# Editing a minibinder against BasR

The target was the transcriptional regulatory protein BasR, from Pseudomonadota: MYLLLVEDDLGLGNVLLKILSRTYRVDWVRNLASAKSHFQAAQYDLILLDLGLPDGDGIDWLLQLRRENADQPILILSARDGLDDRVQGLDTGADDYIVKPFEPEELQARIRVLLRRHQGRQQEICEYGGLSYDQKLDQFYLRGDALNLPQKEAQLLLMLLQSAGNKVHRERLLQRIYGLVNDSESNTLDVHIYALRKIIGKERIETVRGFGYRLVKR

The starting design was this 64-residue minibinder: SEEEFFERLVRLIEAYRNGNRDFDKAEVEEFYRYFYENYDEDDEDDEPARRILKLLEKILKLLQ

Predicted starting complex, target first:
């Protein structure tokens, strides 16, 4: 599970990074410009978003993400007067919020709830074009027949299924599988995409030239 | 097995990325032939094979 922490306070940011990194992979950024850049370069499972950032209002970015149909859980880190921020954040499509100062254990509990709830929602996207995934059994099916995949090909297919026919950038696929963000010329992905196409049928995965891949129906 | 074939290729690619240049020419030629026989340059869905072939050609030139 991969978290994006957007928090400009060095003290709080360092504490949260230390605590959350015991359980999650965490990127910590201190402004909206960096948050937007990281969000475009990687696929995060949850965003921790402080509203009062040096280069703008976090609510404006949240509204933009929801207009673009981004559905990652967003947990707002709200300043002290949380009642108005709570209503404002929830009206904008945030999933939850927590008011500073907070106990780290409370933050971790809210993160676990949001990640569990989001995993349940992703089961609704686990079927596309005759391909399906049963999360409880950890089992793929193609047109109802059990489909067994090597680990990397299974990870690729799950990401493509969860995107429901939308294009997925090469670097996002690489980052999820290998955690490599700085390698734009990874031929290991090419091998795994090729192998996946041989298993499920070449016509089921479309190359989006200069971008990445997507599932297609039939 | 074909799974073992692709695993060997991934290891070769990772070794190349890590700076290793000491490769068995016959093994590289085996990989090259496999993708060359299945390659359609005009098919955009063959882009992974095209990218793999480009890398293998580079490696073969280094072994000459």
């Amino acid at each position: 599970m991969y978290l994006l922490l957007v928090e400009d306070d060095l003290g709080l940011g360092n504490v949260l990074l230390k605590i959350l990194s015991r359980t999650y992979r965490v990127d910590w950024v201190r402004n909206l410009a960096s948050a937007k850049s990281h969000f475009q370069a990687a696929q995060y499972d949850l965003i921790l978003l402080d509203l009062g950032l040096p280069d703008g209002d976090g609510i404006d970015w949240l509204l933009q993400l929801r207009r673009e149909n981004a559905d990652q859980p967003i947990l707002i880190l709200s300043a002290r007067d949380g009642l108005d921020d709570r209503v404002q954040g929830l009206d904008t499509g945030a999933d939850d919020y927590i008011v500073k100062p907070f106990e780290p254990e409370e933050l971790q509990a809210r993160i676990r709830v949001l990640l569990r709830r989001h995993q349940g929602r992703q089961q609704e996207i686990c079927e596309y074009g005759g391909l399906s995934y049963d999360q409880k059994l950890d089992q793929f099916y193609l047109r109802g027949d059990a489909l067994n995949l090597p680990q990397k090909e299974a990870q690729l297919l799950l990401m493509l299924l969860q995107s429901a026919g939308n294009k997925v950038h090469r670097e996002r696929l690489l980052q999820r599988i290998y955690g490599l963000v700085n390698d734009s010329e990874s031929n290991t992905l090419d091998v795994h995409i090729y192998a996946l196409r041989k298993i499920i049928g070449k016509e089921r995965i479309e190359t989006v030239r200069g971008f990445g891949y997507r599932l297609v129906k039939r | 097995s074909e799974e073992e074939f692709f695993e060997r290729l991934v290891r070769l690619i990772e070794a190349y990325r890590n700076g290793n240049r000491d490769f068995d020419k016959a093994e590289v030629e085996e990989f090259y032939r496999y993708f060359y026989e299945n390659y359609d340059e005009d098919d955009e869905d063959d882009e992974p094979a095209r990218r793999i072939l480009k890398l293998l050609e580079k490696i073969l030139k280094l072994l000459q």

Let's begin with the site. It centred on a BasR helix that presented a nonpolar patch, V191, Y194 and A195, bordered by acidic D190 and basic R197 and K198. The binder covered that patch with F6, L9 and V10 from its first helix, Y34 and F35 from its second, and A49 and I52 from its third. An acidic binder loop, residues 43 to 46, reached toward the target's R197, K202, T207 and R209.

Every structure and binding outcome here was computed, and none was measured. Each design was made from the best one so far, which I'll call the parent.

## 1. R17->F/I52->N

Against the target, the R17->F/I52->N design was predicted to perform worse than the parent. In the first helix, R17 had formed a salt bridge with BasR's D183. Phenylalanine lay against D183, S184 and N187 but offered no charge. In the third helix, I52 had rested on the target's D190 and V191, which asparagine only grazed. Either the lost charge pair or the lost nonpolar packing could have been responsible.

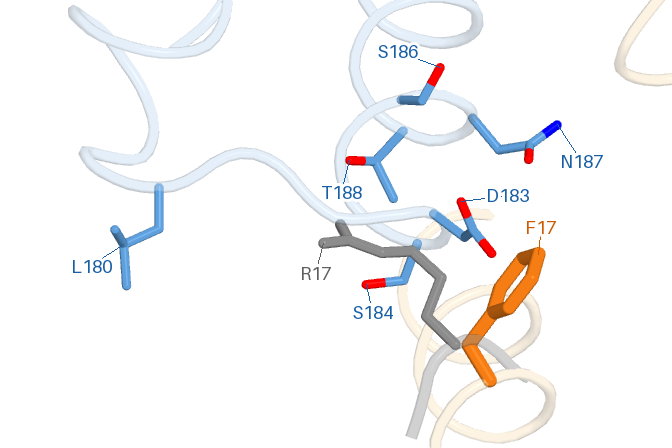
R17->F is shown near BasR's D183, S184 and N187, with the old side chain gray, the new one orange and target residues blue. In every panel, a dashed line is a polar contact in that particular model; the discussion ignores those that don't recur across predictions.

## 2. R17->Y/I52->F

The R17->Y/I52->F design was modelled as a far weaker binder than the parent. Aromatic rings replaced both the arginine paired with BasR's D183 and the isoleucine beside its V191. The binder could not be placed reliably, so there were no new contacts to read. Perhaps position 52 lacked room for a ring, but neither edit was tested alone.

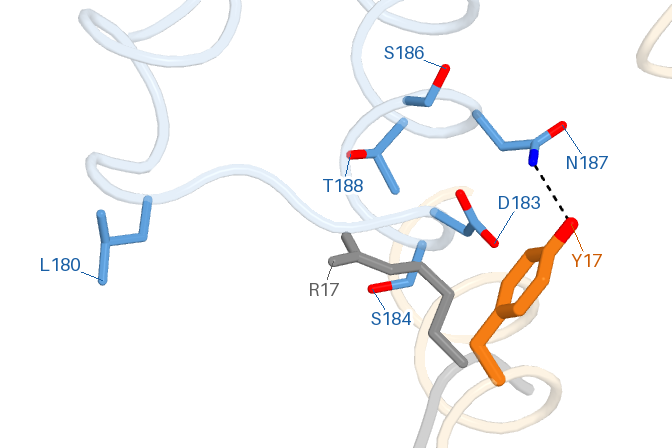
R17->Y is shown with the target's D183, S184 and N187.

## 3. D45->N/R51->N

With D45->N/R51->N, predicted binding improved. In the loop, N45 traded a salt bridge with BasR's R197 for a hydrogen bond and kept its bond to the backbone of T207. In the third helix, R51 had paired with the target's D190 but also sat near positively charged R170. N51 hydrogen-bonded to D190 without that repulsion.

Nearby, binder E47 gained a salt bridge to R197 and hydrogen bonds to T207 and Y213, while binder R17 and P48 lost some packing. The relieved repulsion and the new bonds may both have helped. The edits went forward together in the new parent.

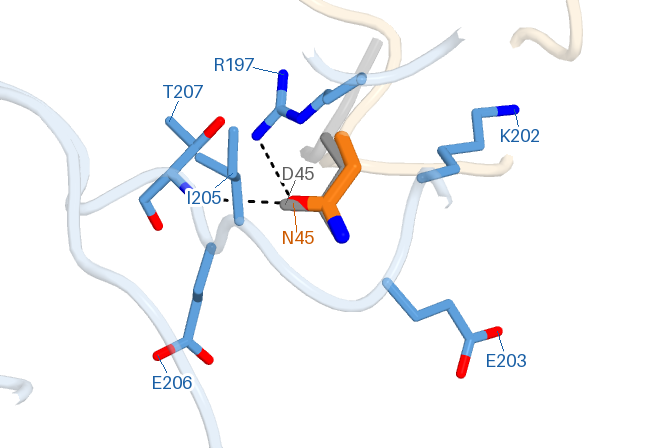
D45->N is shown beside BasR's R197, K202 and T207.

## 4. N20->D/E37->Q

Against the target, N20->D/E37->Q made for an essentially unchanged binder in the prediction. Position 20 lay in a loop and position 37 in the second helix, and neither had a lasting contact with BasR before or after. That probably explained why shifting a charge between them mattered so little. The parent stayed.

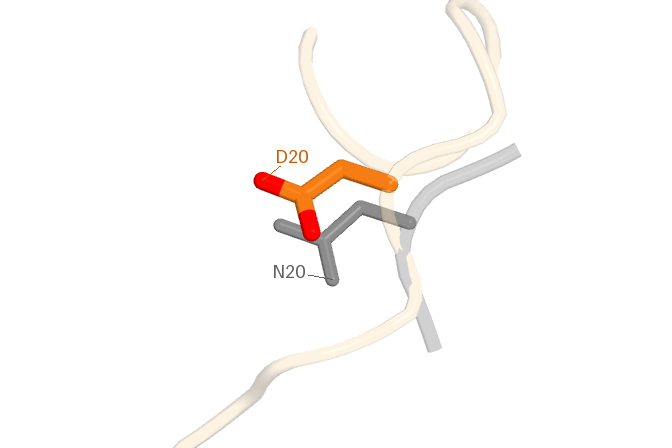
N20->D is shown with no target residue close enough to draw.

## 5. Y34->V/A49->I

The Y34->V/A49->I design was predicted to perform worse than the parent. Both original side chains had touched BasR's Y194. I49 still did, but the short V34 no longer reached the target. Binder E47 also lost its links to R197 and T207, and V10 slipped off T188. Uncovering part of the Y194 ring was a plausible cost, though the bulkier residue at 49 may have contributed.

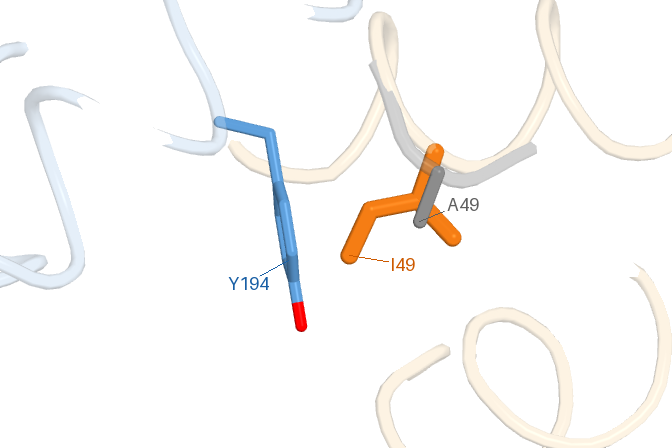
A49->I is shown next to the target's Y194.

## 6. L9->Y/E44->W

The L9->Y/E44->W design came out as a far weaker predicted binder than the parent. L9, in the first helix, had packed against BasR's V191, and loop residue E44 had paired with its R209. No trustworthy complex emerged after the edits. Tyrosine may have crowded a nonpolar contact, and tryptophan could not supply a salt bridge, but their effects could not be separated.

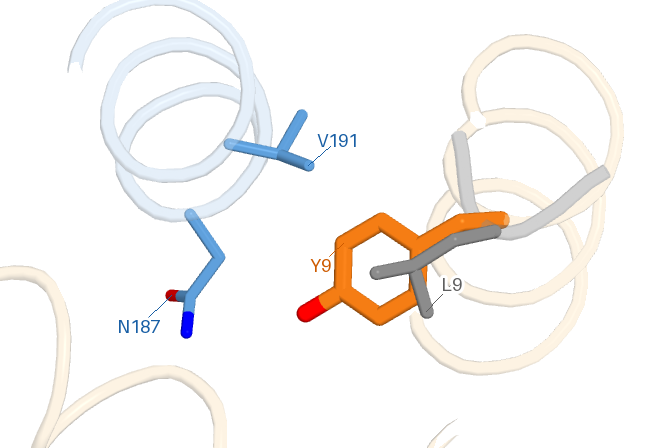
L9->Y is shown with BasR's N187 and V191.

## 7. R17->E

Next came R17->E, and computed binding improved. In this parent, R17 only brushed the target's V181 and D183. Glutamate settled against S186, hydrogen-bonding to it and to the backbone of N187. Those residues lay at the start of the target helix, where exposed backbone NH groups generally welcome a negative side chain. That was the likely source of the gain, and E17 was carried forward.

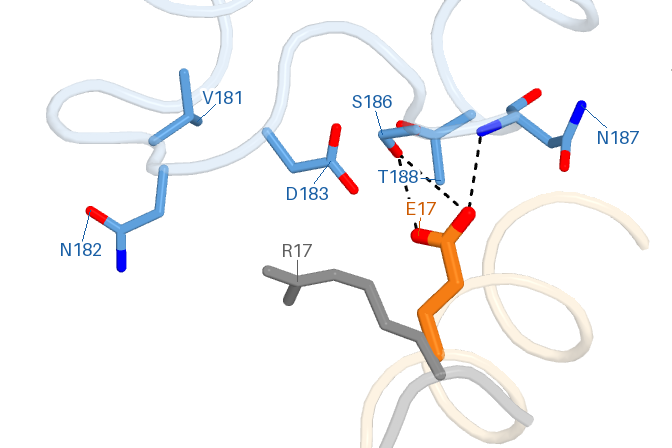
R17->E is shown near the target's D183, S186 and N187.

## 8. E17->N/E47->Y

Against the target, E17->N/E47->Y made for a far worse predicted binder. N17 formed a hydrogen bond to BasR's N187 but let go of S186. At the start of the binder's third helix, E47 had engaged the target's R197, T207 and Y213, whereas tyrosine found no stable partner. Giving up two acidic anchors at once probably accounted for the size of the drop.

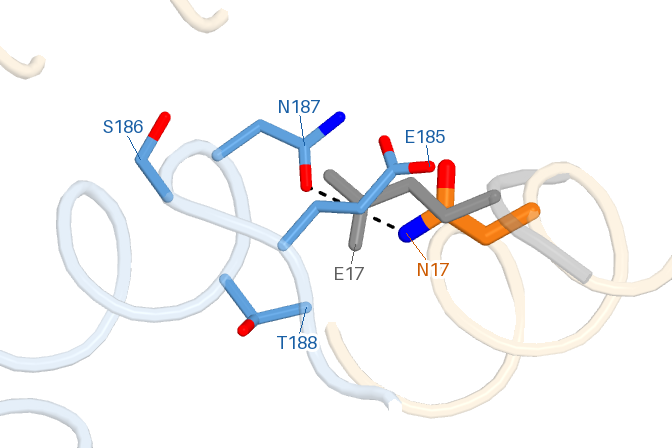
E17->N is shown beside BasR's S186 and N187.

## 9. E17->D

The E17->D design was predicted to perform on par with the parent. Aspartate kept the hydrogen bond to the target's S186, although it lost the backbone bond to N187 and sat near the like charge of D183. This suggested that an acid reaching S186 mattered more than its exact length. The parent kept E17.

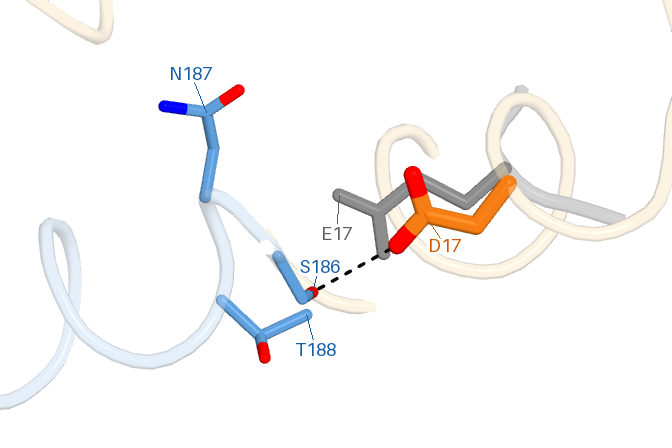
E17->D is shown with the target's S186, N187 and T188.

## 10. E14->K/E47->D

The E14->K/E47->D design was little different from the parent in modelled binding. In the first helix, K14 leaned on BasR's Y178 and T188, which E14 had hardly reached. D47 held on to the target's R197 and T207, but lost the bond to Y213 and approached acidic D190. Small gains and losses may have cancelled, and this design was not carried forward.

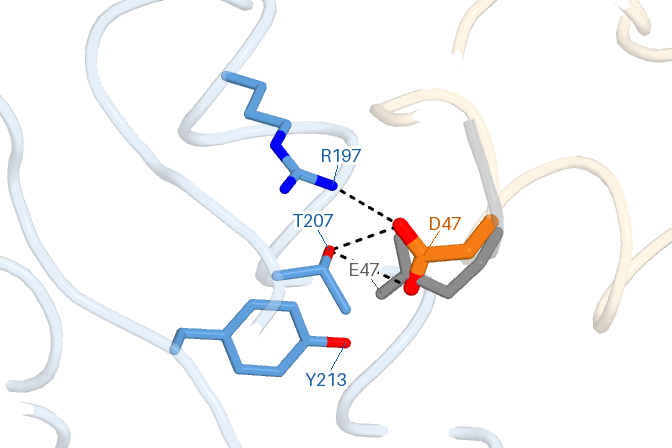
E47->D is shown with BasR's R197, T207 and Y213.

## 11. E47->D

With E47->D alone, predicted binding held. This time aspartate only rested against the target's T207, without glutamate's salt bridge or hydrogen bonds, while binder P48 gained contact with Y194. The contacts did not really explain why losing those bonds cost so little. The parent was again retained.

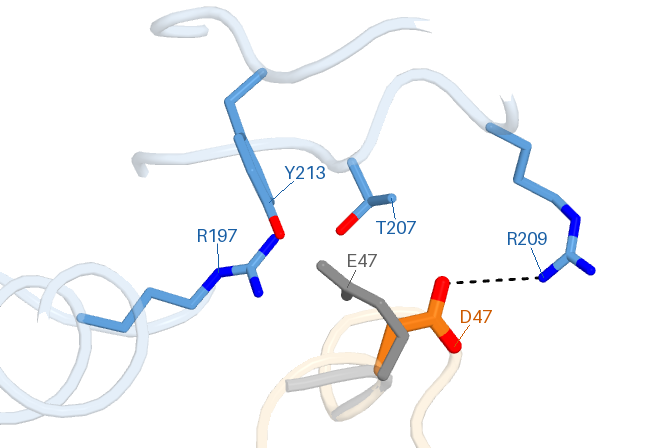
E47->D is shown among the target's R197, T207, R209 and Y213.

## 12. P48->D/A49->V

Against the target, P48->D/A49->V made for a binder of about the same predicted strength. In the third helix, P48 had touched BasR's D190 and I193. Aspartate kept those contacts and added packing with Y194, a hydrogen bond to its backbone and a salt bridge to R197. V49 touched Y194, as alanine had.

Why did the extra bonds bring no gain? Burying a charge has a cost, and valine suits helices less well than alanine, but this pair could not settle the question. The parent stayed.

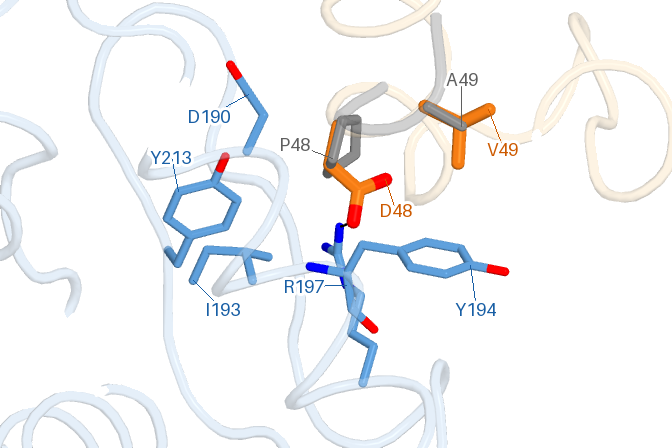
P48->D/A49->V is shown with BasR's D190, I193, Y194 and R197.

## 13. L55->N

The L55->N design was predicted to perform worse than the parent. Farther along the third helix, asparagine preserved leucine's contact with BasR's N187 and even added a hydrogen bond. Back in the binder's loop, however, D43 lost its salt bridge to the target's K202, and N45 loosened its hold on R197. Leucine may have supported the helix or its seating in a way that the new bond could not replace.

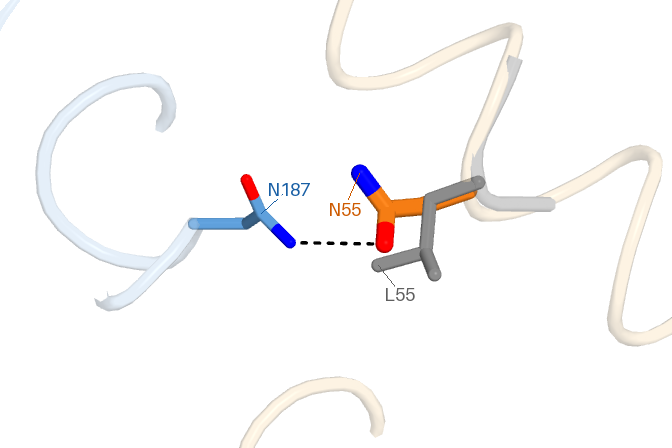
L55->N is shown next to the target's N187.

## 14. E47->D/P48->D

The E47->D/P48->D design was modelled as a stronger binder than the parent. Both aspartates formed salt bridges with BasR's R197. D47 also hydrogen-bonded to T207, despite lying near acidic D190, while D48 nestled against D190, I193 and Y194 and bonded to the Y194 backbone.

Remember that E47->D alone had been neutral, so P48->D appeared to help in this setting, although it had brought no gain alongside E47 and V49. Two short acids may have fitted around the arginine particularly well. Both edits were carried forward.

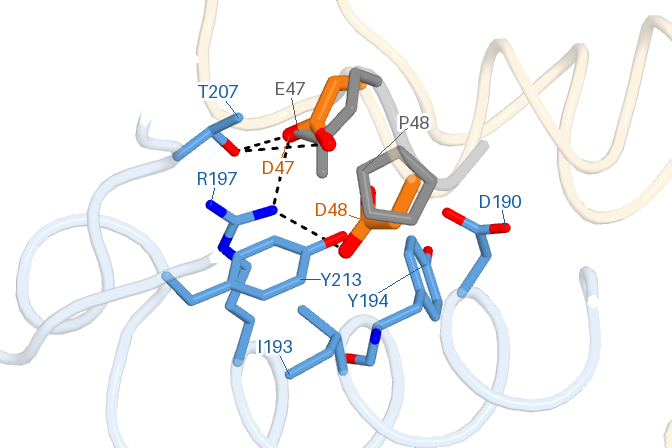
E47->D/P48->D is shown with BasR's D190, Y194, R197 and T207.

## 15. K25->R

After K25->R, computed binding held steady. This second-helix position had no persistent target contact with either side chain, and the edit preserved its positive charge. There was little reason to expect a change, and the parent kept K25.

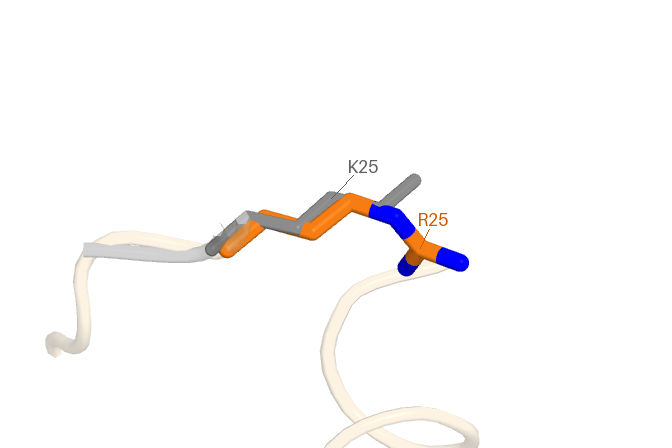
K25->R is shown with no BasR residue near enough to appear.

## 16. D48->H

Against the target, D48->H made for a far worse binder in the prediction. Histidine still touched BasR's D190, I193 and Y194, and it hydrogen-bonded to R197. But the salt bridge and the bond to the Y194 backbone disappeared, as did a hydrogen bond from binder N45 to R197. Since uncharged proline had been tolerated here, the ring's bulk probably added to the cost of losing the charge. D48 stayed.

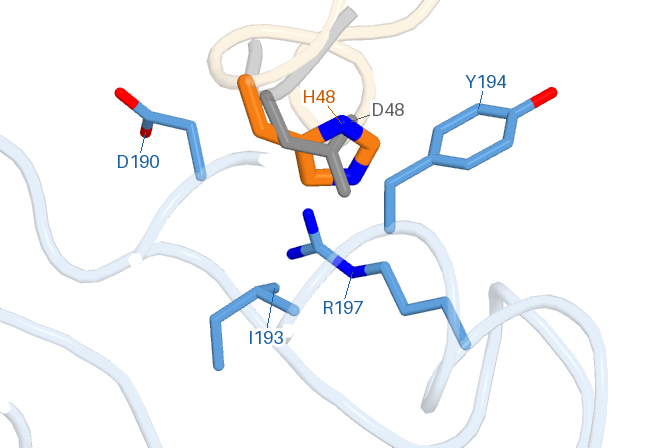
D48->H is shown with the target's D190, I193, Y194 and R197.

## What the predictions favored

The best design overall was design 14, predicted to bind far better than the start and with a confidently modelled interface. It carried R17->E/D45->N/E47->D/P48->D/R51->N, giving this sequence: SEEEFFERLVRLIEAYENGNRDFDKAEVEEFYRYFYENYDEDDENDDDARNILKLLEKILKLLQ

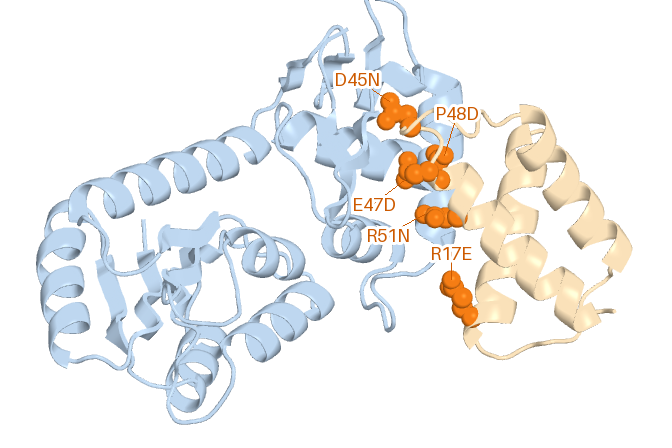
The whole final complex is shown with BasR pale blue, the binder pale orange and the side chains that differ from the start as orange spheres.

So what did this target want? At the centre, the predictions favored nonpolar cover for BasR's V191 and Y194, supplied by binder F6, L9, V10, Y34, F35, A49 and I52, with I13 and L55 alongside at the target's N187. Asparagine at 55 was unfavorable. So were designs that enlarged L9, shortened Y34 or made I52 polar or aromatic, although each of those carried a second edit.

Around that centre, the predictions favored well-placed polar groups. Binder position 17 did best with an acid, either glutamate or aspartate, reaching the target's S186. Aspartates at 47 and 48 shared the target's R197, while binder E2 paired with K198, and D43 and D46 with K202. Asparagines at 45 and 51, favored as a pair, supplied hydrogen bonds and removed a positive charge from beside BasR's R170.

Edits away from the interface changed little, and an extra hydrogen bond did not guarantee a gain. On these predictions, the best course was to preserve the nonpolar patch, keep acids facing the target's S186 and R197, and avoid aromatic rings in their place.